User: What chemical problem does this site on a type II toxin-antitoxin RelE/ParE family toxin pose for a nanobody?

Target: MPTFKKEALRLSEWVVKEHPDFFKDLDKISTNNLGIFYKKKQKIKQNPLRFKHLSGGPNCYREAITDNIRLVYYVKSNVIWLLTIGRHNDAYKNYVKRLHSLREKLE

Starting nanobody: EVQLVESGGGLVQPGGSLTLSCAASGFISSISHMAWYRQAPGKKRELVAAITNGGKAAYMDSVKGRFTISRDNAKNSVYLQMNSLRAEDTAVYYCARSGLLSGGSESWGQGTLVTVSS

This is the structural model for those sequences.
């Protein structure tokens, strides 16, 4: 029953935070894709749970930036944690490791 | 811990120019990304421009070609050059550090008011 998550979405504002290594990913993408990322970040902040869920763990999601650039994020409480951004294969290889290190820090 | 102080706001006529400055104090590492946001009365705060530590810039569509974000890492400063100003650019402009040096909260300055009016 995901009722609590729907209610939390309606009752509190979403906060976006970034894994420390996420900013290194942003330095690697093109200027055009950086602009698209900021537009998509705003859409994700409005409703993070409606995008495609990843099967590698609960509350992990993906959003296409372009045909070949993916953003992966993790949702806990009212916080959206940006994990990876990059080419499809690289983004999916790295997010599990970053999720693990993030969850150790948070728990 | 980073402290941000914006300056350079003021009253300007349509078509005019202003340069906003953001001085950052405290630890500014190579992983800090900086942005300018603005908030008009009764509206949500919106991204205007962002710059990575490596100097790549992104802009909202309505300011592309008119605004330029830049940084001087030696001076721990970020700038927003605003040209061809329009009435809809009237807002309080905030410098923000996007990132997690202090545990995941965005850092904001106090803001500097830009008024574009004839």

Advisor: Its helices and strands mix greasy and aromatic side chains with acids and lysines, so a binder must cover nonpolar surface while accommodating both kinds of charge. All structures and outcomes here are predicted, not measured. Numbering is sequential along each chain, not an antibody scheme.

User: The start is our incumbent, the best design so far. What does a round of His33 to Asp and Lys56 to Glu do?

Advisor: The modelled interaction gets weaker. In the incumbent, CDR1's His33 rests on target Phe23 and Leu26, while CDR2's Lys56 hydrogen-bonds to the target backbone at Asp27 and Ile29. Acids may suit those carbonyls poorly, but the variant cannot be placed reliably.

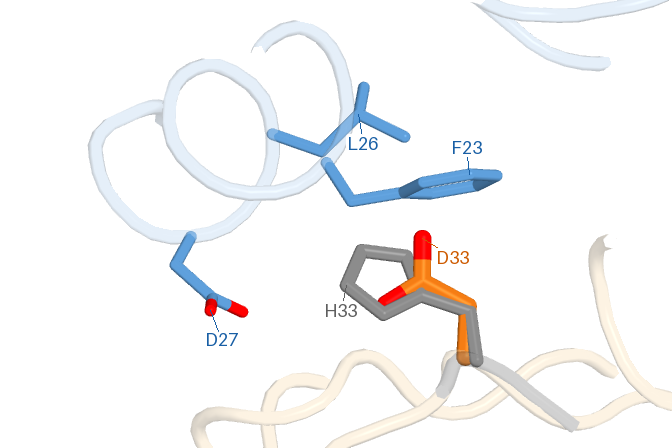
His33 to Asp is overlaid on the earlier pose, old side chain gray and new orange, with target Phe23, Leu26 and Asp27 blue. Throughout, dashed lines are the polar contacts of just the one model drawn; some don't hold up in repeat predictions, and the text doesn't count them.

User: And His33 to Tyr with Ala57 to Leu?

Advisor: This pair underperforms in silico. His33 hydrogen-bonds to the backbone of target Phe23, and CDR2's Ala57 grazes target Thr31 and Leu34. Both replacements add bulk, but without a dependable pose, crowding is only a guess.

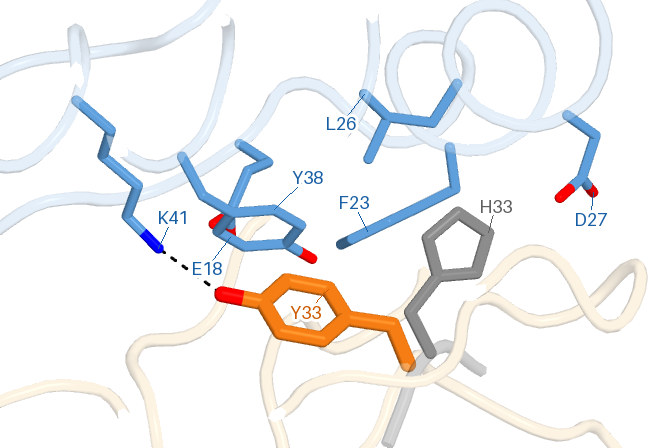
His33 to Tyr appears among target residues including Glu18, Phe23 and Tyr38.

User: What about His33 to Ile with Ala58 to Asn?

Advisor: By the model, it is less likely to bind. Isoleucine lacks histidine's hydrogen-bonding groups, and asparagine is polar where CDR2's Ala58 meets target Leu34. Either could matter, and the variant's placement is uncertain.

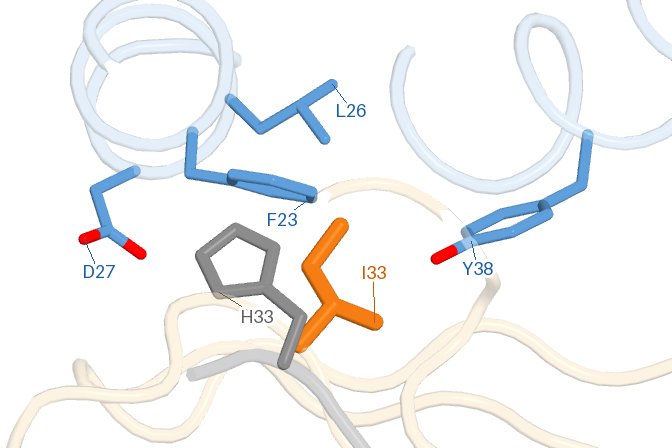
His33 to Ile is overlaid on the earlier pose beside target Phe23, Leu26 and Tyr38.

User: Asn53 to Phe and Ser105 to Gly?

Advisor: The modelled interface improves greatly, making this the incumbent. In CDR2, Asn53 only brushes target Asp27, whereas Phe53 lies against target Phe23. In CDR3, Gly105 comes lightly against the target strand at Val15 to Lys17, where serine has no lasting contact. The pose shifts, and binder His33 trades packing on Phe23 for packing and a hydrogen bond with target Glu18. Aromatic contact and a closer strand approach may both contribute.

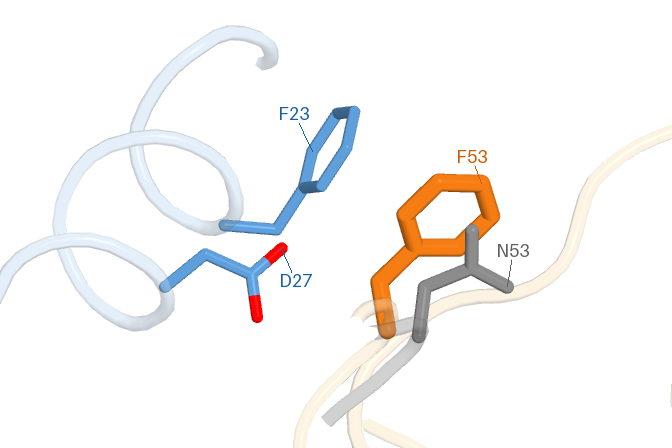
Asn53 to Phe is shown with target Phe23 and Asp27.

User: How does Thr52 to Ile fare?

Advisor: It is computed to be unfavorable. Both side chains at this CDR2 position touch target Leu26 and Leu34, but only threonine hydrogen-bonds to Asp27, suggesting its hydroxyl matters. Binder Phe53 also loses its packing against target Phe23.

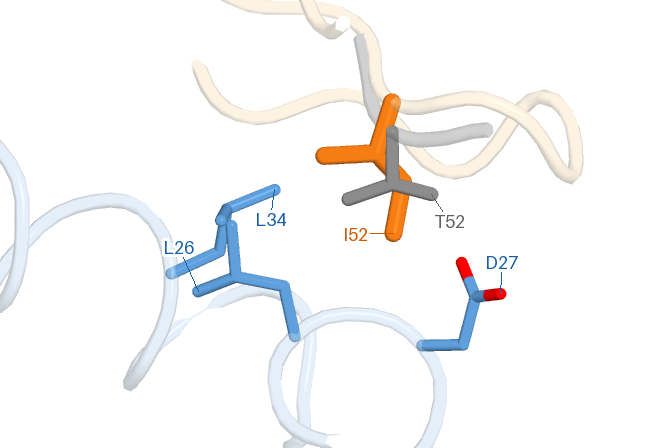
Thr52 to Ile sits beside target Leu26, Asp27 and Leu34.

User: In CDR3, what about Gly99 to Lys and Leu101 to Gln?

Advisor: The modelled interface deteriorates. Gly99's backbone hydrogen bond to target Glu18 disappears, as does Leu101's packing against target Trp81 and Lys105. The loop may need glycine's flexibility, leucine's nonpolar surface, or both.

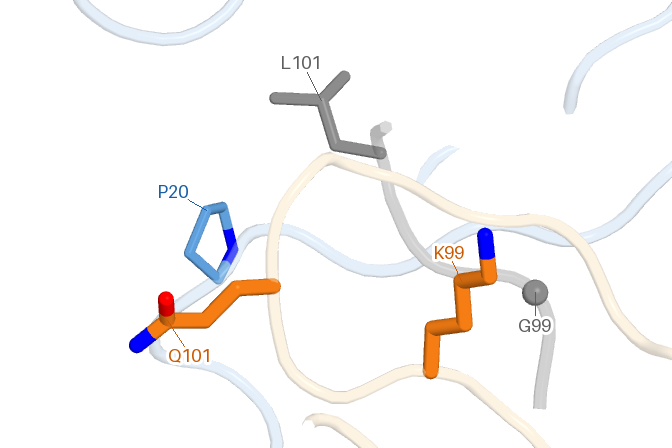
Leu101 to Gln and Gly99 to Lys appear with target Pro20, the old binder overlaid on the new pose.

User: What happens with Gly54 to Asp and Ser98 to Gly?

Advisor: The modelled interaction gets much weaker. In CDR2, Gly54's backbone hydrogen-bonds to target Asp27, while CDR3's Ser98 skims target Glu18. An acid beside Asp27 could be repelled, but there is no trustworthy pose to check that against.

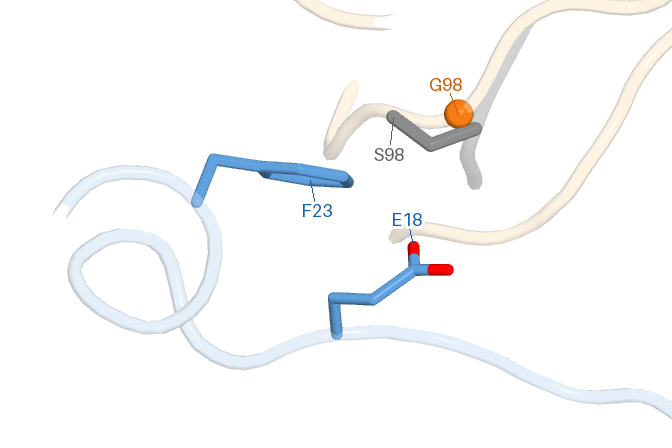
Ser98 to Gly is drawn with target Glu18 and Phe23.

User: Lys56 to Arg together with Ser98 to Arg?

Advisor: The variant underperforms in silico. Arg56 adds a hydrogen bond to target Leu26's backbone but gives up lysine's packing on Ile29 and Thr31. Arg98 forms a salt bridge with target Glu18 but also approaches target Lys41. The pose shifts, and binder His33 loses its hold on Glu18. Repulsion and rearrangement may outweigh the new bonds.

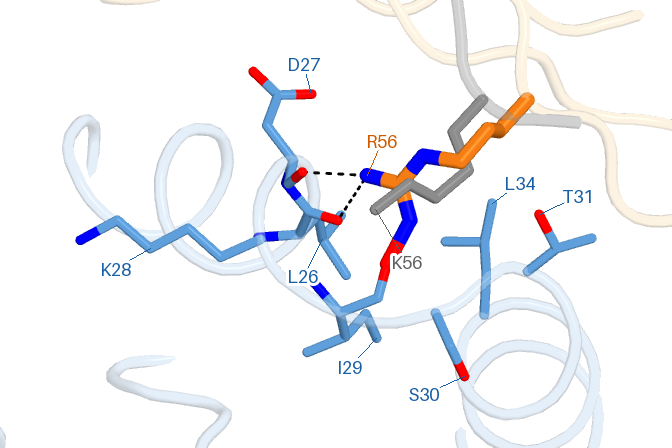
Lys56 to Arg lies near target Leu26, Asp27, Ile29 and Thr31.

User: And a round with Thr52 to Arg and Gly99 to Arg?

Advisor: That design is far less likely to bind, by the model. Thr52 fits against target Leu26 and Leu34, and Gly99 pairs with the backbone of target Glu18. Arginine may be too large for either spot, though the variant's pose is too uncertain to say.

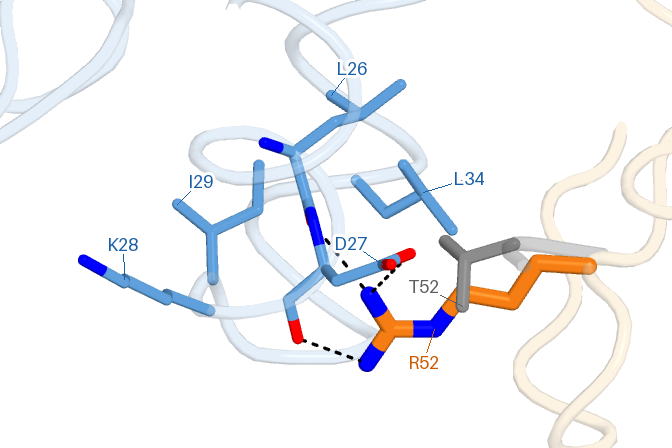
Thr52 to Arg is shown among target Leu26, Asp27, Ile29 and Leu34.

User: How about Ser32 to Tyr with Ala57 to Thr?

Advisor: The pair outperforms the incumbent in silico and takes its place. Neither serine nor tyrosine at CDR1 position 32 keeps a target contact, and Thr57 grazes target Thr31 and Leu34 just as alanine does. Binder Lys56 exchanges its hydrogen bond to target Asp27's backbone for packing on that residue. These contacts do not explain the gain.

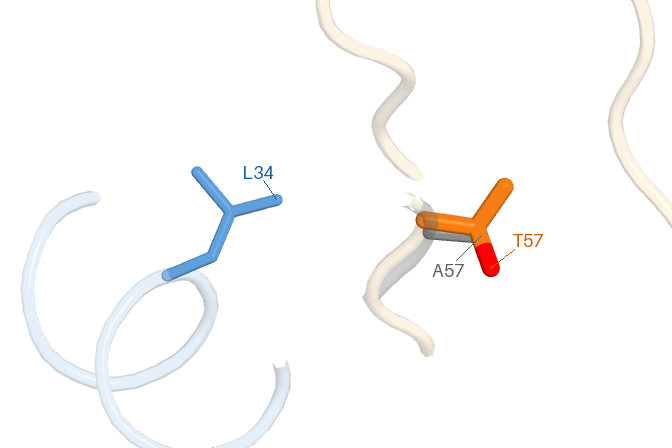
Ala57 to Thr appears beside target Leu34.

User: What does Leu100 to Ser do?

Advisor: It is computed to be favorable and is carried forward. Both residues at this CDR3 position only brush target Lys17 and Glu18, and binder Gly103 loses a backbone hydrogen bond to Lys17, so the contacts offer no clear reason. Perhaps a small polar group suits these charged neighbors better than a greasy one with little to cover.

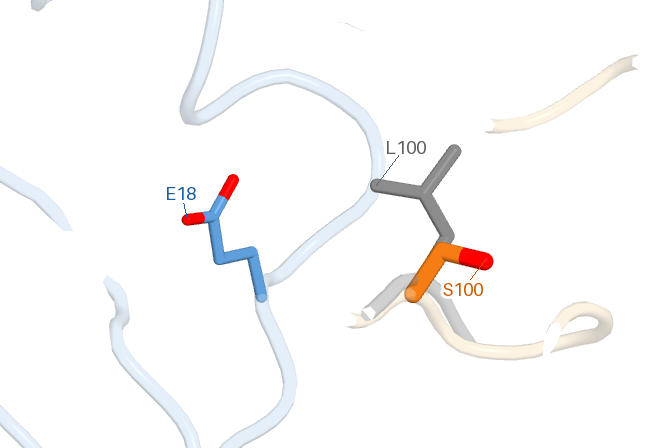
Leu100 to Ser is drawn next to target Glu18.

User: His33 to Trp and Ala50 to Phe?

Advisor: The modelled interface deteriorates sharply. In the incumbent, His33 hydrogen-bonds to target Glu18 and Tyr38 and nestles against both and Leu26. Trp33 retains only the bond to Glu18. In CDR2, Phe50 keeps alanine's contact with Tyr38 and reaches target Leu34. Although some other contacts form, binder Glu106 loses its salt bridge with target Lys45. Two larger rings may be more than the space around Tyr38 can take.

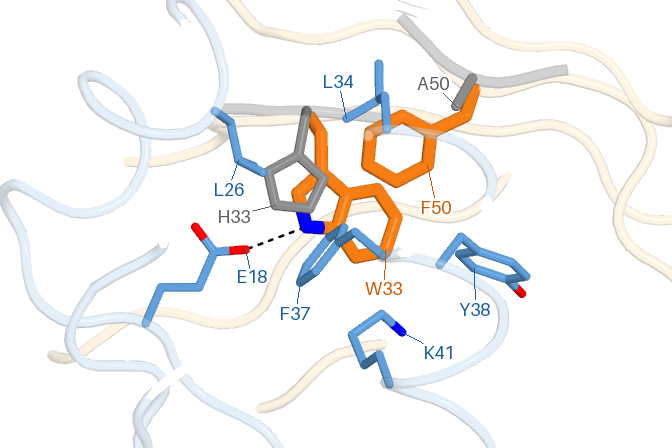
His33 to Trp and Ala50 to Phe appear with target Glu18, Leu26, Leu34 and Tyr38.

User: What comes of Lys56 to Ala with Ser100 to Thr?

Advisor: The modelled interaction weakens. Lys56 runs along target Asp27, Ile29, Thr31 and Leu34 and hydrogen-bonds to Ile29's backbone, whereas alanine scarcely reaches Leu34. Thr100 makes the same faint contacts as serine, but binder Glu106 loses its backbone pairing with target Val16. Shortening the lysine is a plausible cause, though this round does not isolate it.

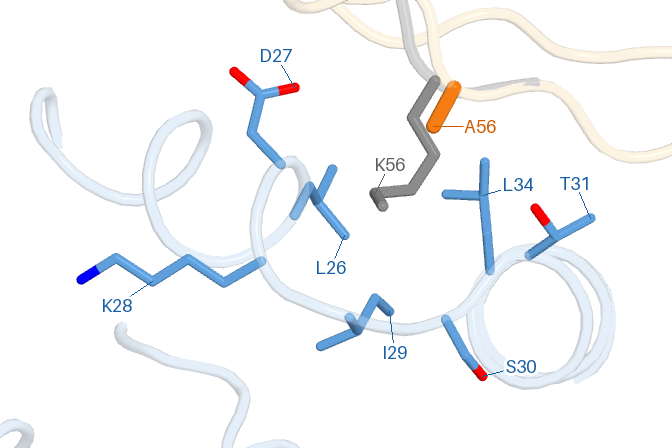
Lys56 to Ala is shown with target Asp27, Ile29, Thr31 and Leu34.

User: And Ser98 to Gly by itself?

Advisor: The model makes it less likely to bind. Serine and glycine both just skim target Glu18, so the contacts leave this unexplained. A second glycine beside binder Gly99 might make CDR3 too floppy.

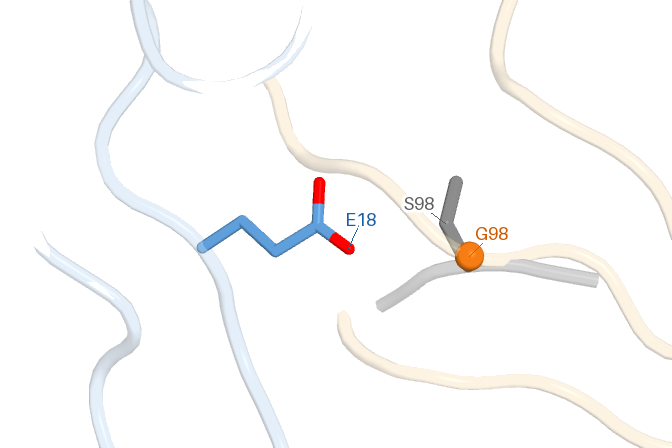
Ser98 to Gly sits near target Glu18.

User: What about Tyr32 to Gly and Phe53 to Ser?

Advisor: Together they are computed to be strongly unfavorable. Ser53 gains a hydrogen bond to target Asp27 but gives up the ring contact with Phe23, and binder His33 loses its bond to target Tyr38. Position 32 still has no lasting target contact. This fits a role for the ring at 53, although glycine at 32 could also loosen CDR1.

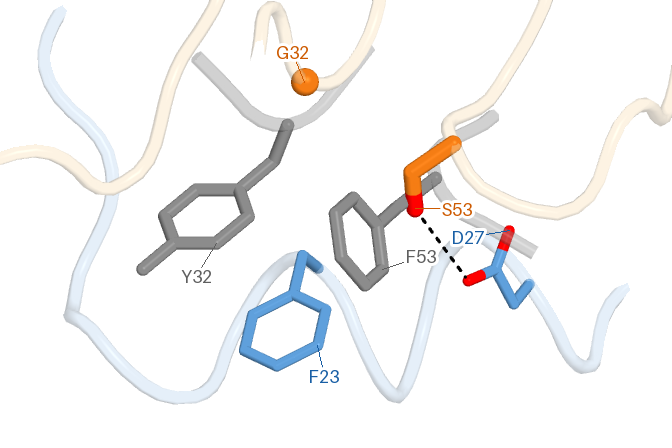
Phe53 to Ser and Tyr32 to Gly are drawn with target Phe23 and Asp27.

User: How does Ser98 to Lys fare?

Advisor: It underperforms by a wide margin in silico. Where serine hardly meets the target, Lys98 forms a salt bridge with Glu18 and leans on Phe23, but it also nears target Lys41. The pose shifts, and binder His33 moves onto Phe23, losing its hydrogen bonds to target Glu18 and Tyr38. As in the arginine round, a long cation here seems to displace His33, so the new salt bridge may cost more than it brings.

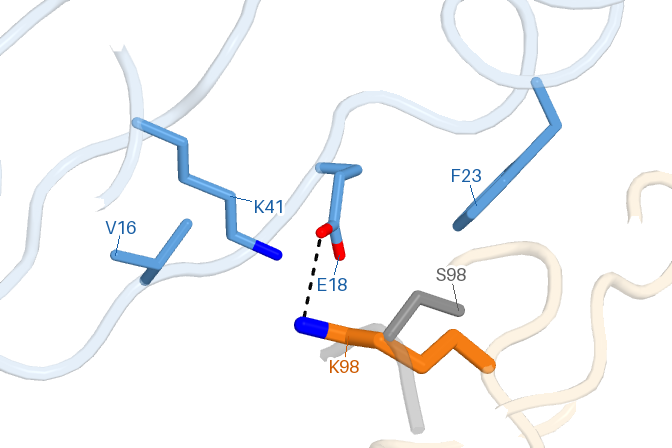
Ser98 to Lys appears among target Val16, Glu18, Phe23 and Lys41.

User: Ala35 to Phe?

Advisor: The modelled interaction is essentially unchanged, and the incumbent stays. Either side chain at this CDR1 position rests on target Tyr38. Binder Ala58 gains contact with Tyr38, while binder Thr52 loses target Leu26, among other exchanges that may roughly cancel.

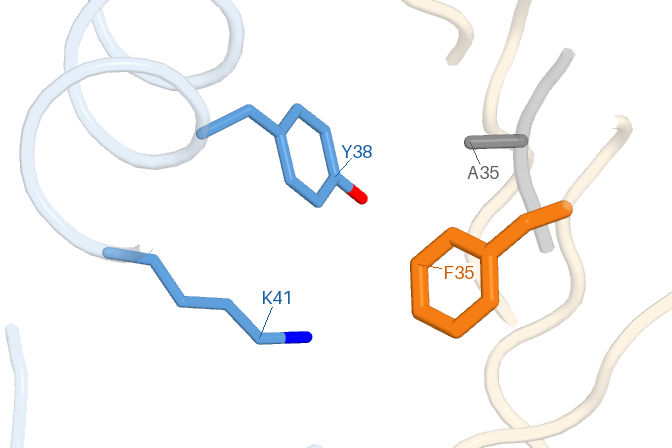
Ala35 to Phe is shown beside target Tyr38 and Lys41.

User: And Phe53 to His with Lys56 to Ile?

Advisor: In silico the pair is about level with the incumbent, which is retained. His53 keeps a ring against target Phe23. Ile56 still touches target Asp27 and Ile29 but lacks lysine's hydrogen bond, while binder Thr57's backbone gains one to target Thr31. Preserved packing and the new bond may make up for what is lost.

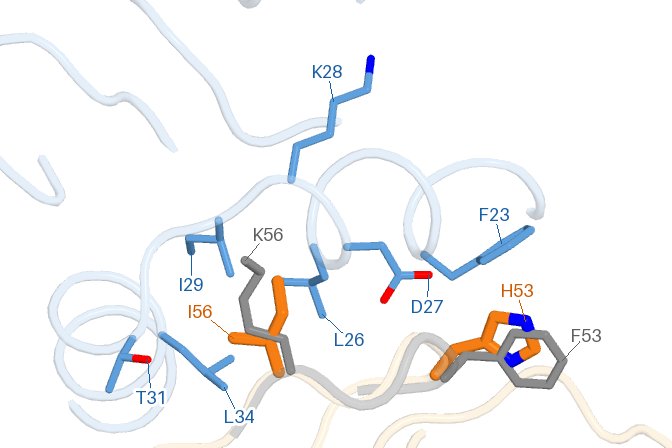
Lys56 to Ile and Phe53 to His appear with target Phe23, Asp27, Ile29 and Thr31.

User: Which design is best overall?

Advisor: It is the one carrying Ser32 to Tyr, Asn53 to Phe, Ala57 to Thr, Leu100 to Ser and Ser105 to Gly. It far outperforms the start in silico, and its interface is predicted with moderate confidence.

Final nanobody: EVQLVESGGGLVQPGGSLTLSCAASGFISSIYHMAWYRQAPGKKRELVAAITFGGKTAYMDSVKGRFTISRDNAKNSVYLQMNSLRAEDTAVYYCARSGSLSGGGESWGQGTLVTVSS

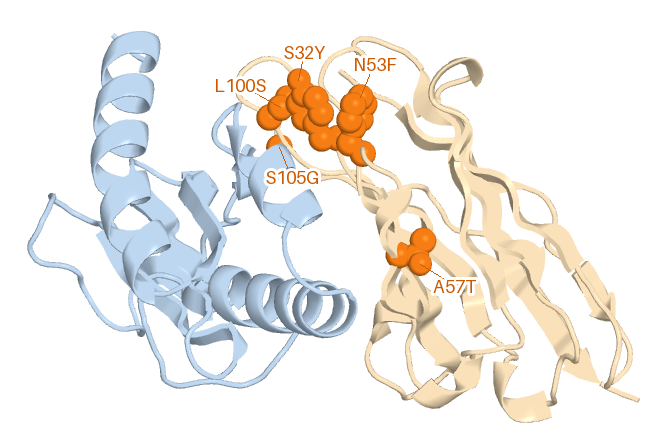
The whole final complex has the target pale blue, the binder pale orange and the side chains that differ from the start as orange spheres.

User: So what does this target want from a binder?

Advisor: The predictions favor histidine at binder position 33, bridging target Glu18 and Tyr38, and a ring at 53 against target Phe23. They favor threonine at 52, which covers target Leu26 and Leu34 while hydrogen-bonding to Asp27, and enough side chain at 56 to lie along target Asp27 and Ile29. In CDR3, the preferred design has serines at 98 and 100, glycines at 99 and 105, Leu101 against target Trp81, and Glu106 pairing with target Lys41 and Lys45.

They disfavor long cations or glycine at 98 and losing the hydroxyl at 52. Acids at 33, 54 or 56, glutamine at 101 and large rings at both 33 and 50 also look best avoided, though that evidence comes from paired replacements and cannot single out one residue.